# Fitting a minibinder to a bacterial Aha1-like protein

A site built from both strands and helix poses a mixed chemical problem. Its nonpolar side chains need covering, while its charges and backbone groups need new partners wherever a binder displaces water. The target here was a bacterial Activator of Hsp90 ATPase homologue 1/2-like C-terminal domain-containing protein.

Target sequence: MQHSVQLHRIFQAPLSRVYRAFVDPHALVKWMAPHGFIVQIEQFEPVVNGQYKIAFCNLSTGKCHGFHGQYLEVIPEQRLRYQDEFDSPDLPGLIQVTIEFKAVSVGTEVWIQQDNLPDAIPVDGCYLGWQECLDLLSLLVTPDIPDE

Starting minibinder, 77 residues: MTKEEYIKKALKMNSNRPKEKVEKIAKKFLKYAEEKGIDPSEMTLDEYLEATDKLKLNPYDPVAQEIRNFFIFKGRQ

Folding the sequences together gives this model.
């Protein structure tokens, strides 16, 4: 039995800008956390077999919740696929995330599939957390700011 | 699926959004789909863009998108 989450969002932004937000750690920290959390990146290598080590740190309590992973597939501007694992031994198991990107007439389509969530993680809560992240991503990528 | 089921699912997948906004948008999609003879739970991107244009909705609005997203994944393999 598989706990999974699926999301789709259209962004009013070119594919290259949306994709960069997933692979640039300085962009990633601006959008990749549920509301109320700060992102800390210890390691982030978005290349095949590259590893990451990230934490969501609760802004109110200061507690951090770490996770780490390995990229299985990195096809620029098309697909990211990686395995993910919580640092806590109470949340065992290997999560798989697949992110697909496609240019469309009105911007960029992004598809997210997250599989094998631990039973202790509520699927509905994980879905809402992704929605919050994608709202922040939209704020980050939508403006087309000319250089000065 | 019934109109009630459609709205109930739209509210479930948008539980972090204002209920009145979610219901208003879901009802607009239902009425539009009925008038066009299309299934509101299986809108293609082109149908979605036309619907939002005719209904004067922002196609990038997260509520509108999440209502459509709820049904996209029913048919995905």
């Amino acid at each position: 039995m598989q706990h999974s989450v699926q999301l789709h969002r259209i962004f009013q932004a070119p594919l290259s800008r949306v994709y960069r937000a997933f692979v640039d750690p300085h962009a990633l920290v601006k959008w990749m956390a549920p509301h109320g959390f700060i992102v800390q990146i210890e390691q982030f290598e978005p290349v095949v077999n590259g590893q990451y080590k990230i934490a969501f740190c609760n802004l109110s309590t200061g507690k951090c919740h770490g996770f780490h992973g390995q990229y299985l597939e990195v096809i620029p501007e098309q697909r990211l696929r990686y395995q993910d694992e919580f640092d806590s031994p109470d949340l065992p198991g290997l999560i798989q995330v697949t992110i697909e990107f496609k240019a469309v007439s009105v911007g960029t389509e992004v598809w997210i599939q997250q599989d094998n969530l631990p039973d202790a993680i509520p699927v509905d809560g994980c879905y809402l957390g992704w929605q919050e992240c994608l709202d922040l991503l939209s704020l980050l990528v939508t403006p087309d700011i000319p250089d000065e | 699926m019934t109109k009630e089921e459609y709205i109930k699912k739209a509210l479930k997948m948008n539980s972090n959004r204002p209920k009145e906004k979610v219901e208003k948008i879901a009802k607009k999609f239902l009425k539009y789909a009925e008038e066009k003879g299309i299934d509101p739970s299986e809108m293609t991107l082109d149908e979605y863009l036309e619907a939002t244009d005719k209904l004067k909705l922002n196609p990038y609005d997260p509520v509108a998108q999440e209502i459509r997203n709820f049904f996209i994944f029913k048919g995905r393999q």

All structures and binding changes were predicted by a model, not measured. Each trial altered the best design so far, called the reference.

## Trial 1: p.Leu49Gly

Modelling p.Leu49Gly suggested poorer binding. Leu49, in binder helix 3, had rested against target Val106, whereas glycine made no lasting contact. Binder Leu45 also left target Val104 for Trp111. New polar contacts elsewhere apparently could not offset the lost packing.

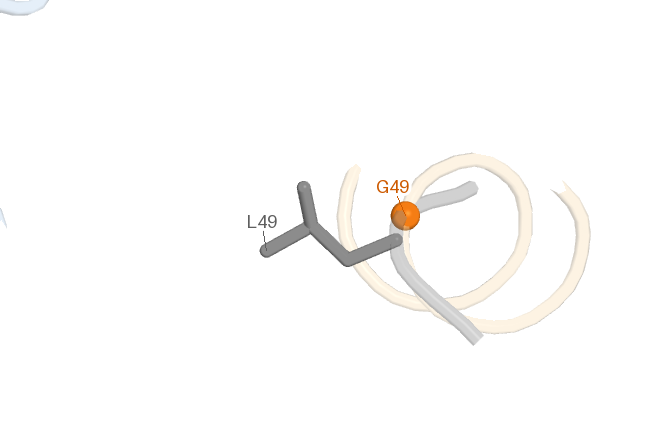
The p.Leu49Gly site with the old binder laid onto the new pose, old in gray and new in orange, with no target residue (otherwise blue) near enough to draw. In every panel, a dashed line is a polar contact in that particular model; the text goes by what most predictions agree on, which may be fewer bonds.

## Trial 2: p.Lys12Arg + p.Ser15Asn + p.Arg76Phe

Compared with the reference, p.Lys12Arg + p.Ser15Asn + p.Arg76Phe was predicted to reduce affinity sharply. Binder Arg76 had lain against target Trp111, while binder Lys12 and Ser15 only grazed the target. The variant could not be placed reliably, leaving the cause unresolved.

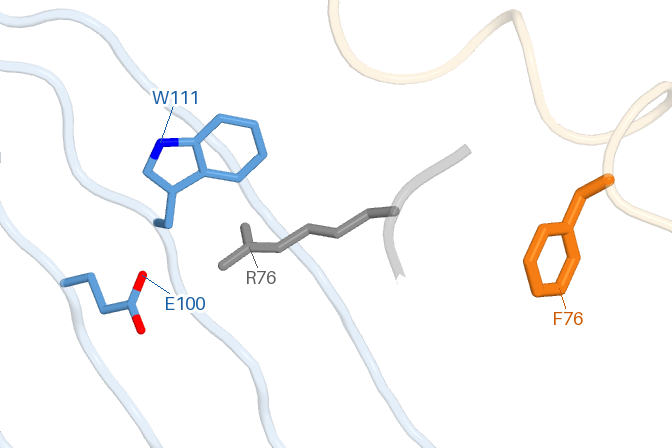
The p.Arg76Phe replacement laid onto the earlier pose, beside target Glu100 and Trp111.

## Trial 3: p.Lys56Gly

The computed outcome of p.Lys56Gly was an essentially unchanged complex. Neither residue at this binder loop position engaged the target steadily. The starting design remained the reference.

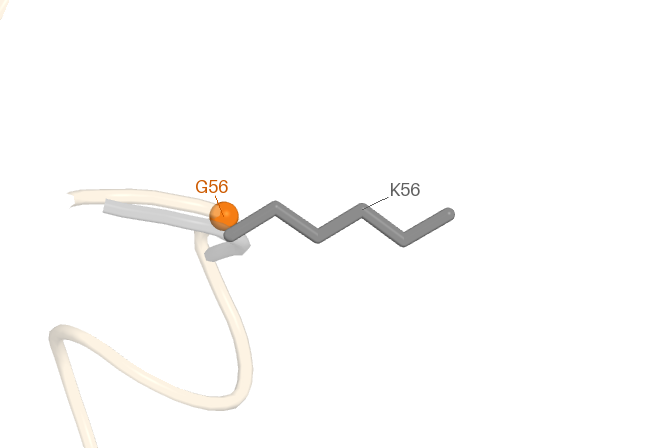
The p.Lys56Gly site, with no target residue in range.

## Trial 4: p.Asn16His + p.Pro59Leu + p.Asn69Gln

With p.Asn16His + p.Pro59Leu + p.Asn69Gln, the binder was expected to outbind the reference. Its His16 kept asparagine's contact with target Leu128, and its Leu59 reached target Val106, where proline had offered no steady contact.

In binder helix 4, the longer Gln69 kept the hydrogen bond to the backbone of target His8, but traded the other His8 contacts for a hydrogen bond to target Tyr127. Binder Tyr48 also settled against target Ile10. Either the added nonpolar cover or the new bond may have helped. All three replacements were carried forward.

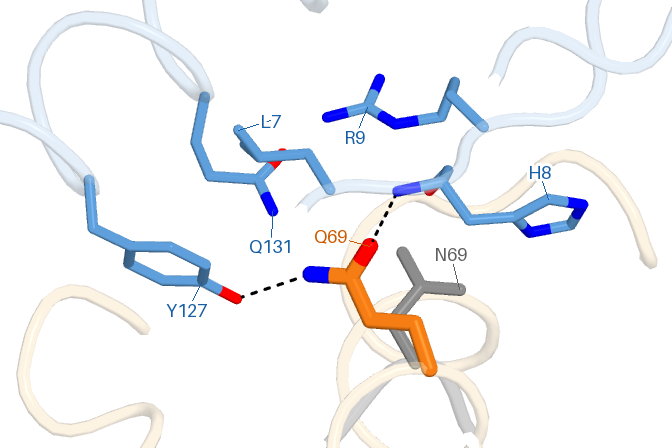
The p.Asn69Gln replacement among target Leu7, His8, Arg9, Tyr127 and Gln131.

## Trial 5: p.Glu66Ser + p.Gln69Val + p.Phe73His

Against the new reference, p.Glu66Ser + p.Gln69Val + p.Phe73His was modelled as binding far more weakly. No dependable pose emerged. Serine could not reproduce binder Glu66's salt bridge to target Arg9, and valine lacked binder Gln69's hydrogen-bonding amide. Histidine was more polar than binder Phe73, which had covered target Gln6, Leu7, His8 and Trp111. Any of these could have mattered.

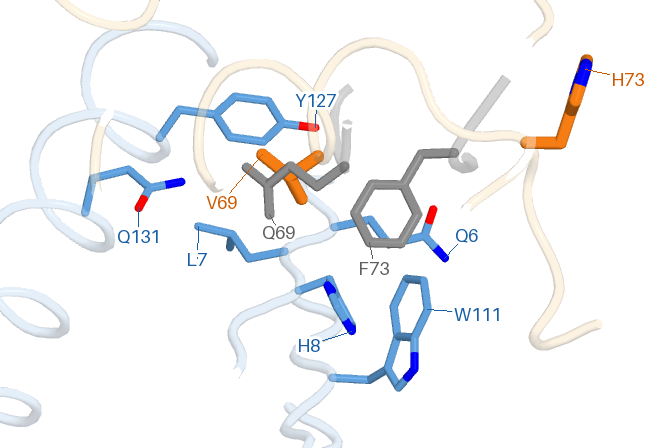
The p.Phe73His and p.Gln69Val replacements near target Gln6, His8, Trp111 and Tyr127.

## Trial 6: p.Tyr48Met + p.Gln65Trp + p.Glu66Ile

Modelling p.Tyr48Met + p.Gln65Trp + p.Glu66Ile suggested much poorer binding. Binder Tyr48 and Gln65 had both touched target Ile10, with Gln65 hydrogen-bonding to its backbone. Bulky tryptophan may have disrupted this arrangement, and isoleucine removed the charge facing target Arg9, but the pose was too uncertain to tell.

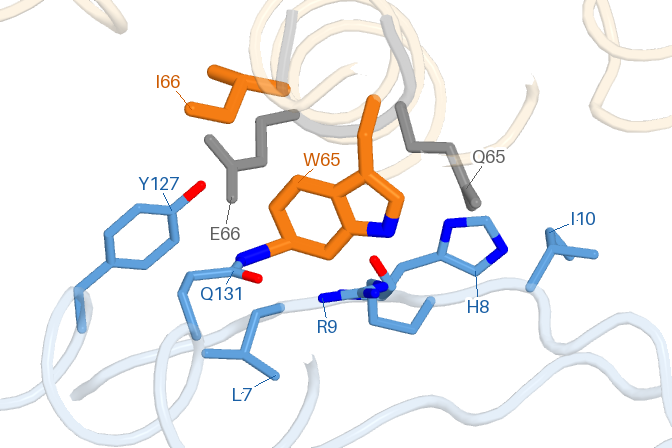
The p.Gln65Trp and p.Glu66Ile replacements near target Arg9, Ile10 and Gln131.

## Trial 7: p.Arg68Tyr

Relative to the reference, p.Arg68Tyr was predicted to reduce affinity. Both residues, in binder helix 4, merely brushed target His8, so the contacts did not explain the decline.

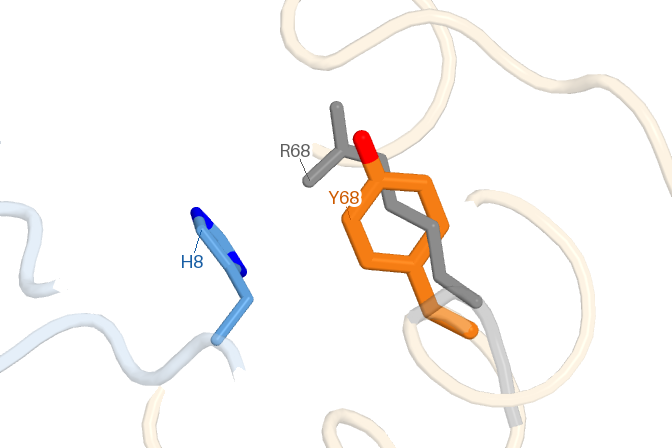
The p.Arg68Tyr replacement beside target His8.

## Trial 8: p.Arg17Lys + p.Arg68Val + p.Gln77Met

The computed outcome of p.Arg17Lys + p.Arg68Val + p.Gln77Met was a strongly destabilized complex. Arg17, in a binder loop, had formed a salt bridge with target Asp135, while the other two positions made only glancing contact. Lysine kept the charge but offered fewer hydrogen bonds, and valine generally suits helices poorly. Without a trustworthy pose, both explanations remained guesses.

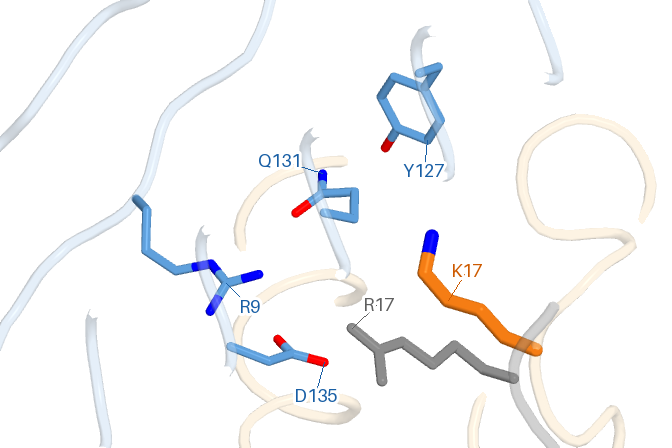
The p.Arg17Lys replacement laid onto the earlier pose, near target Arg9 and Asp135.

## Trial 9: p.Leu45Tyr + p.Gln65Arg + p.Arg68Met

With p.Leu45Tyr + p.Gln65Arg + p.Arg68Met, the binder was expected to fall far below the reference. Its placement was uncertain. Tyrosine may have crowded the spot where binder Leu45 met target Val104. Replacing binder Gln65 also removed the amide bonded to target Ile10, possibly putting a repelling charge near target Arg9.

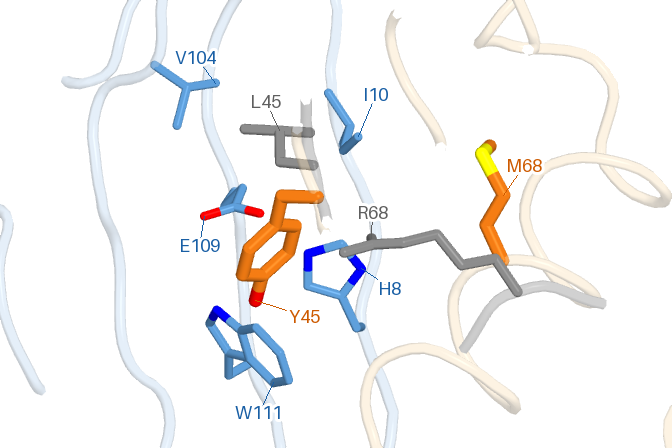
The p.Leu45Tyr and p.Arg68Met replacements laid onto the earlier pose, near target His8, Val104 and Trp111.

## Trial 10: p.His16Ile + p.Leu59Ile + p.Tyr60Ser

The p.His16Ile + p.Leu59Ile + p.Tyr60Ser variant was modelled as binding much more weakly than the reference. Both isoleucines kept the old contacts and added others. Binder Tyr60, however, had spanned target Ile10, Phe11 and Gln12 and hydrogen-bonded to the backbone of target Val106, whereas little serine reached only Gln12. Losing tyrosine was the likeliest cause, although it was not tested alone.

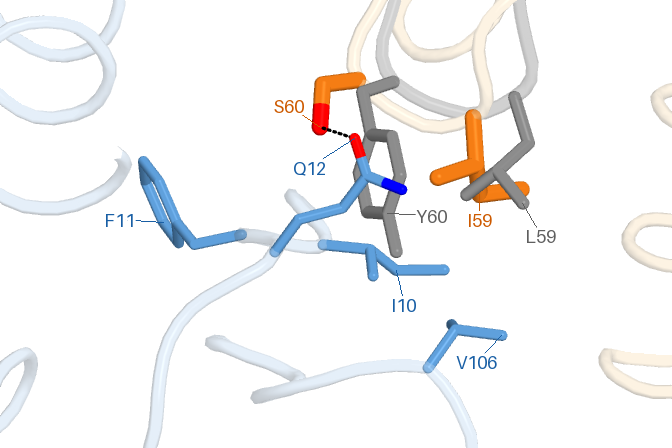
The p.Tyr60Ser and p.Leu59Ile replacements beside target Ile10, Phe11, Gln12 and Val106.

## Trial 11: p.Leu45Ile + p.Gln65Asn + p.Phe73Tyr

Modelling p.Leu45Ile + p.Gln65Asn + p.Phe73Tyr suggested far poorer binding. Though chemically conservative, the replacements altered three contacts with the target's strands and yielded no reliable pose. The shorter asparagine may have failed to reach the backbone of target Ile10.

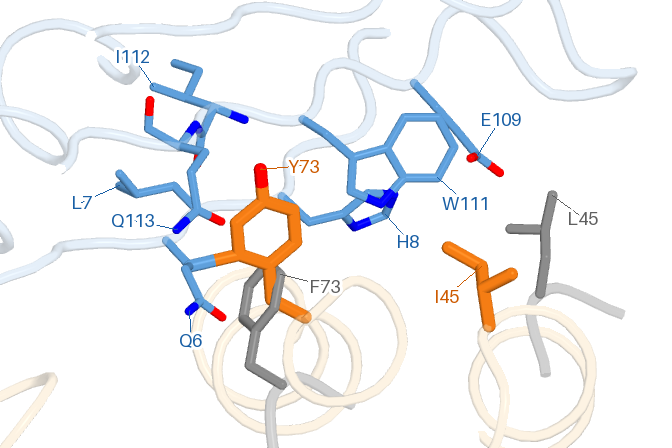
The p.Phe73Tyr and p.Leu45Ile replacements near target Gln6, His8, Glu109 and Trp111.

## Trial 12: p.Tyr48Gln + p.Phe73Tyr + p.Gln77Glu

Compared with the reference, p.Tyr48Gln + p.Phe73Tyr + p.Gln77Glu was predicted to lower affinity. Binder Tyr73 retained only target Gln6 among phenylalanine's partners, perhaps because its hydroxyl fitted poorly. Binder positions 48 and 60 lost their packing against target Ile10, and the binder's terminal Glu77 found no steady partner.

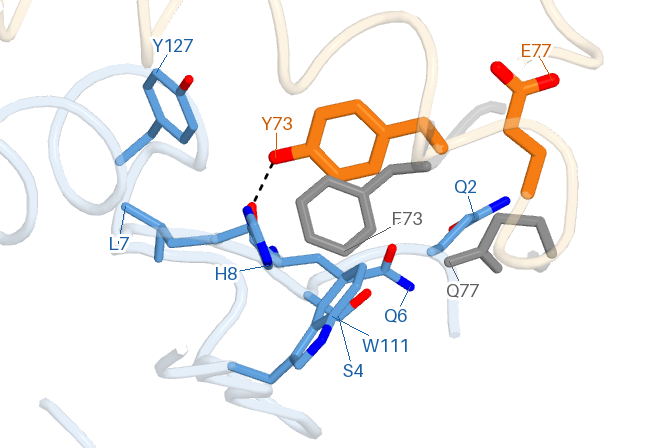
The p.Phe73Tyr and p.Gln77Glu replacements near target Gln6, His8, Trp111 and Tyr127.

## Trial 13: p.Lys56Gly

The computed outcome of p.Lys56Gly on this reference was a greatly destabilized complex. The position still made no steady contact, but binder Leu45, Tyr48 and Leu49 lost target Val104, Ile10 and Val106, respectively. A more flexible loop may have let helix 3 shift. Since the same replacement was neutral in trial 3, its effect apparently depended on the surrounding sequence.

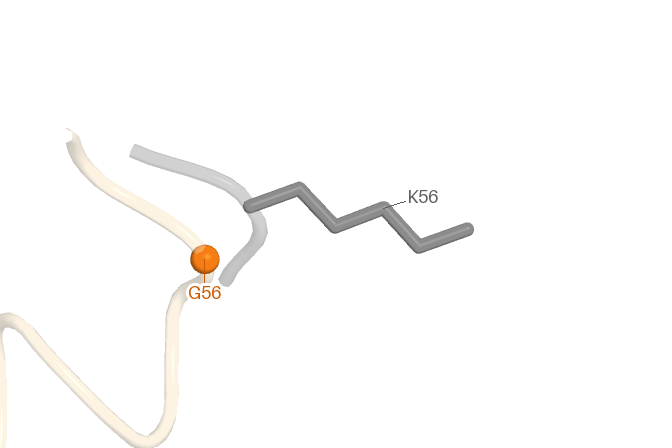
The p.Lys56Gly site, with no target residue close enough to draw.

## Trial 14: p.Tyr48Phe + p.Gln65Met + p.Phe73Leu

With p.Tyr48Phe + p.Gln65Met + p.Phe73Leu, the binder was expected to trail the reference badly. Its Leu73 kept phenylalanine's partners, but its Phe48 left target Ile10, and its Met65, lacking an amide, lost the backbone hydrogen bond there. Binder His16 and Arg17 also parted from target Leu128 and Asp135, suggesting a wider shift.

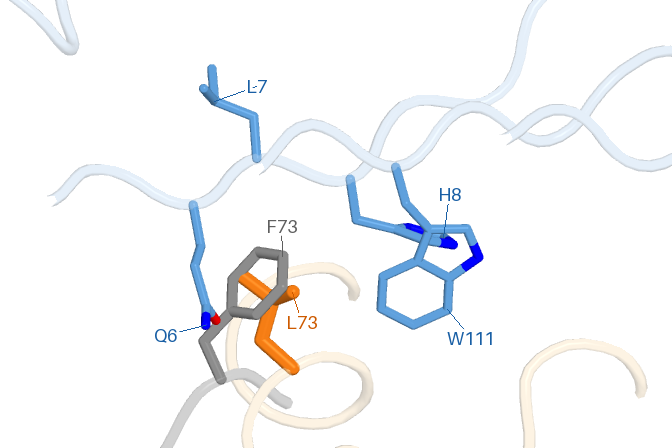
The p.Phe73Leu replacement among target Gln6, Leu7, His8 and Trp111.

## Trial 15: p.Phe73Ala

The p.Phe73Ala variant was modelled as binding more weakly than the reference. Alanine's methyl group lost the ring's contacts with target Gln6, Leu7, His8 and Trp111. This single replacement suggested that covering that patch mattered more than the contacts gained elsewhere.

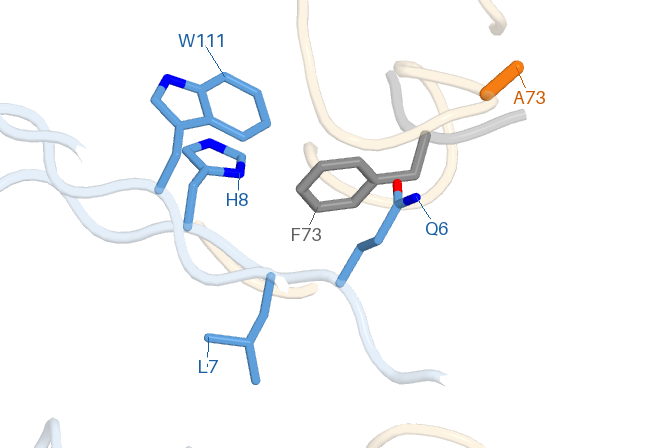
The p.Phe73Ala replacement facing target Gln6, Leu7, His8 and Trp111.

## Trial 16: p.Ala10Leu

Modelling p.Ala10Leu suggested better binding. Neither residue, in binder helix 1, touched the target steadily. Yet binder His16 gained contact with target Gln131, binder Gln65 met target Arg9, and binder Arg68 hydrogen-bonded to target His8. Leucine may have acted indirectly by improving the binder's internal packing. This variant became the reference.

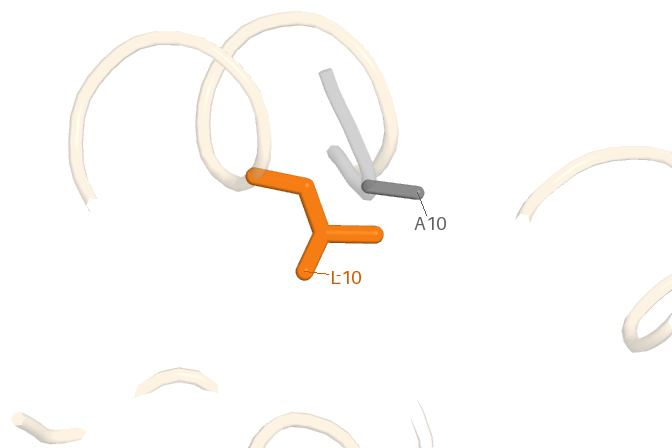
The p.Ala10Leu site, with no target residue in range.

## Trial 17: p.Tyr6Arg

Against that reference, p.Tyr6Arg was predicted to reduce affinity greatly. This helix 1 position had no stable target contact before or after, but binder Phe73 lost target His8 and binder Gln77 lost target Tyr127. Exchanging a ring for a charge may have disturbed the binder's fold.

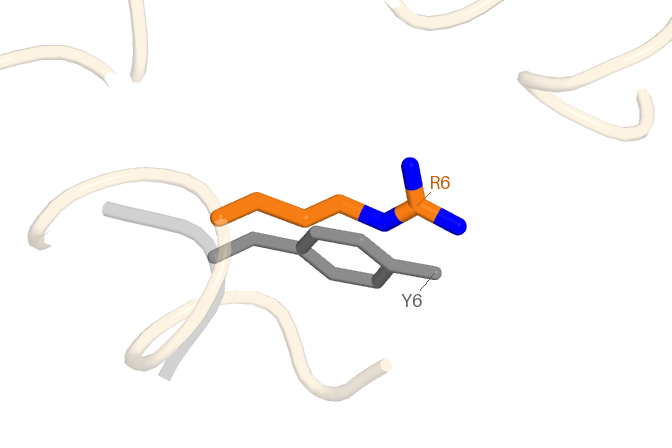
The p.Tyr6Arg site, with no target residue near enough to show.

## Trial 18: p.Asn14Phe + p.His16Gly + p.Leu49Met

The computed outcome of p.Asn14Phe + p.His16Gly + p.Leu49Met was a much less stable complex. Binder Phe14 settled onto target Gln131, but glycine gave up histidine's packing against target Leu128 and Gln131. Binder Met49 met target Ile10 instead of Val106, and binder Gln69 exchanged its bond to target Tyr127 for one to the backbone of target Gln6. No single replacement could be blamed.

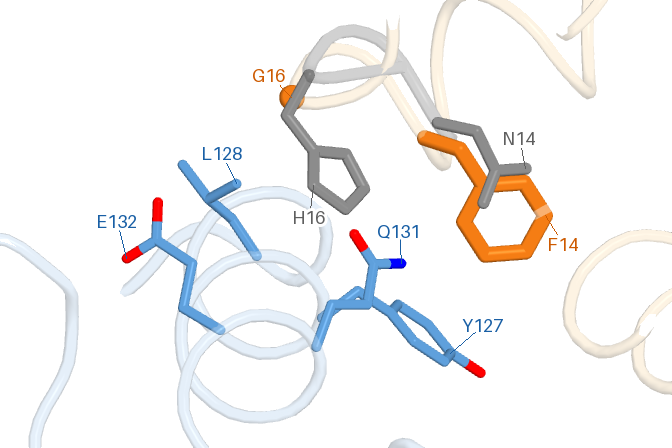
The p.His16Gly and p.Asn14Phe replacements near target Tyr127, Leu128, Gln131 and Glu132.

## The resulting design

The best design carried p.Ala10Leu + p.Asn16His + p.Pro59Leu + p.Asn69Gln and was predicted to bind far better than the start.

Final sequence: MTKEEYIKKLLKMNSHRPKEKVEKIAKKFLKYAEEKGIDPSEMTLDEYLEATDKLKLNLYDPVAQEIRQFFIFKGRQ

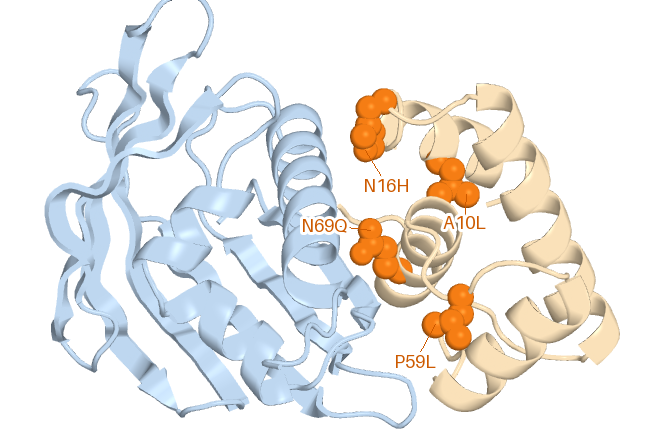
The final complex, with the target pale blue, the binder pale orange and the changed side chains as orange spheres.

## What this target wants

Along the target's strands, the predictions favored backbone hydrogen bonds flanked by nonpolar cover. Binder Gln65 and Gln69 supplied amides that reached the backbone of target Ile10 and His8, with the aromatic binder residues Tyr60 and Phe73 on either side. Binder leucines 45, 49 and 59 covered target Val104 and Val106, and binder Tyr48 met target Ile10. Among these, only positions 49 and 73 were tested alone.

The favored design also paired binder Glu66 with target Arg9 and binder Arg17 with target Asp135, while binder Met13 and His16 lay against the target's helical face.

The predictions argued against stripping the side chains from binder positions 49 or 73, placing tyrosine at 68, and probably replacing Gln65, since every combination that did so fared far worse. Away from the interface, they favored leucine at binder position 10 and disfavored arginine at 6 and, depending on context, glycine at 56.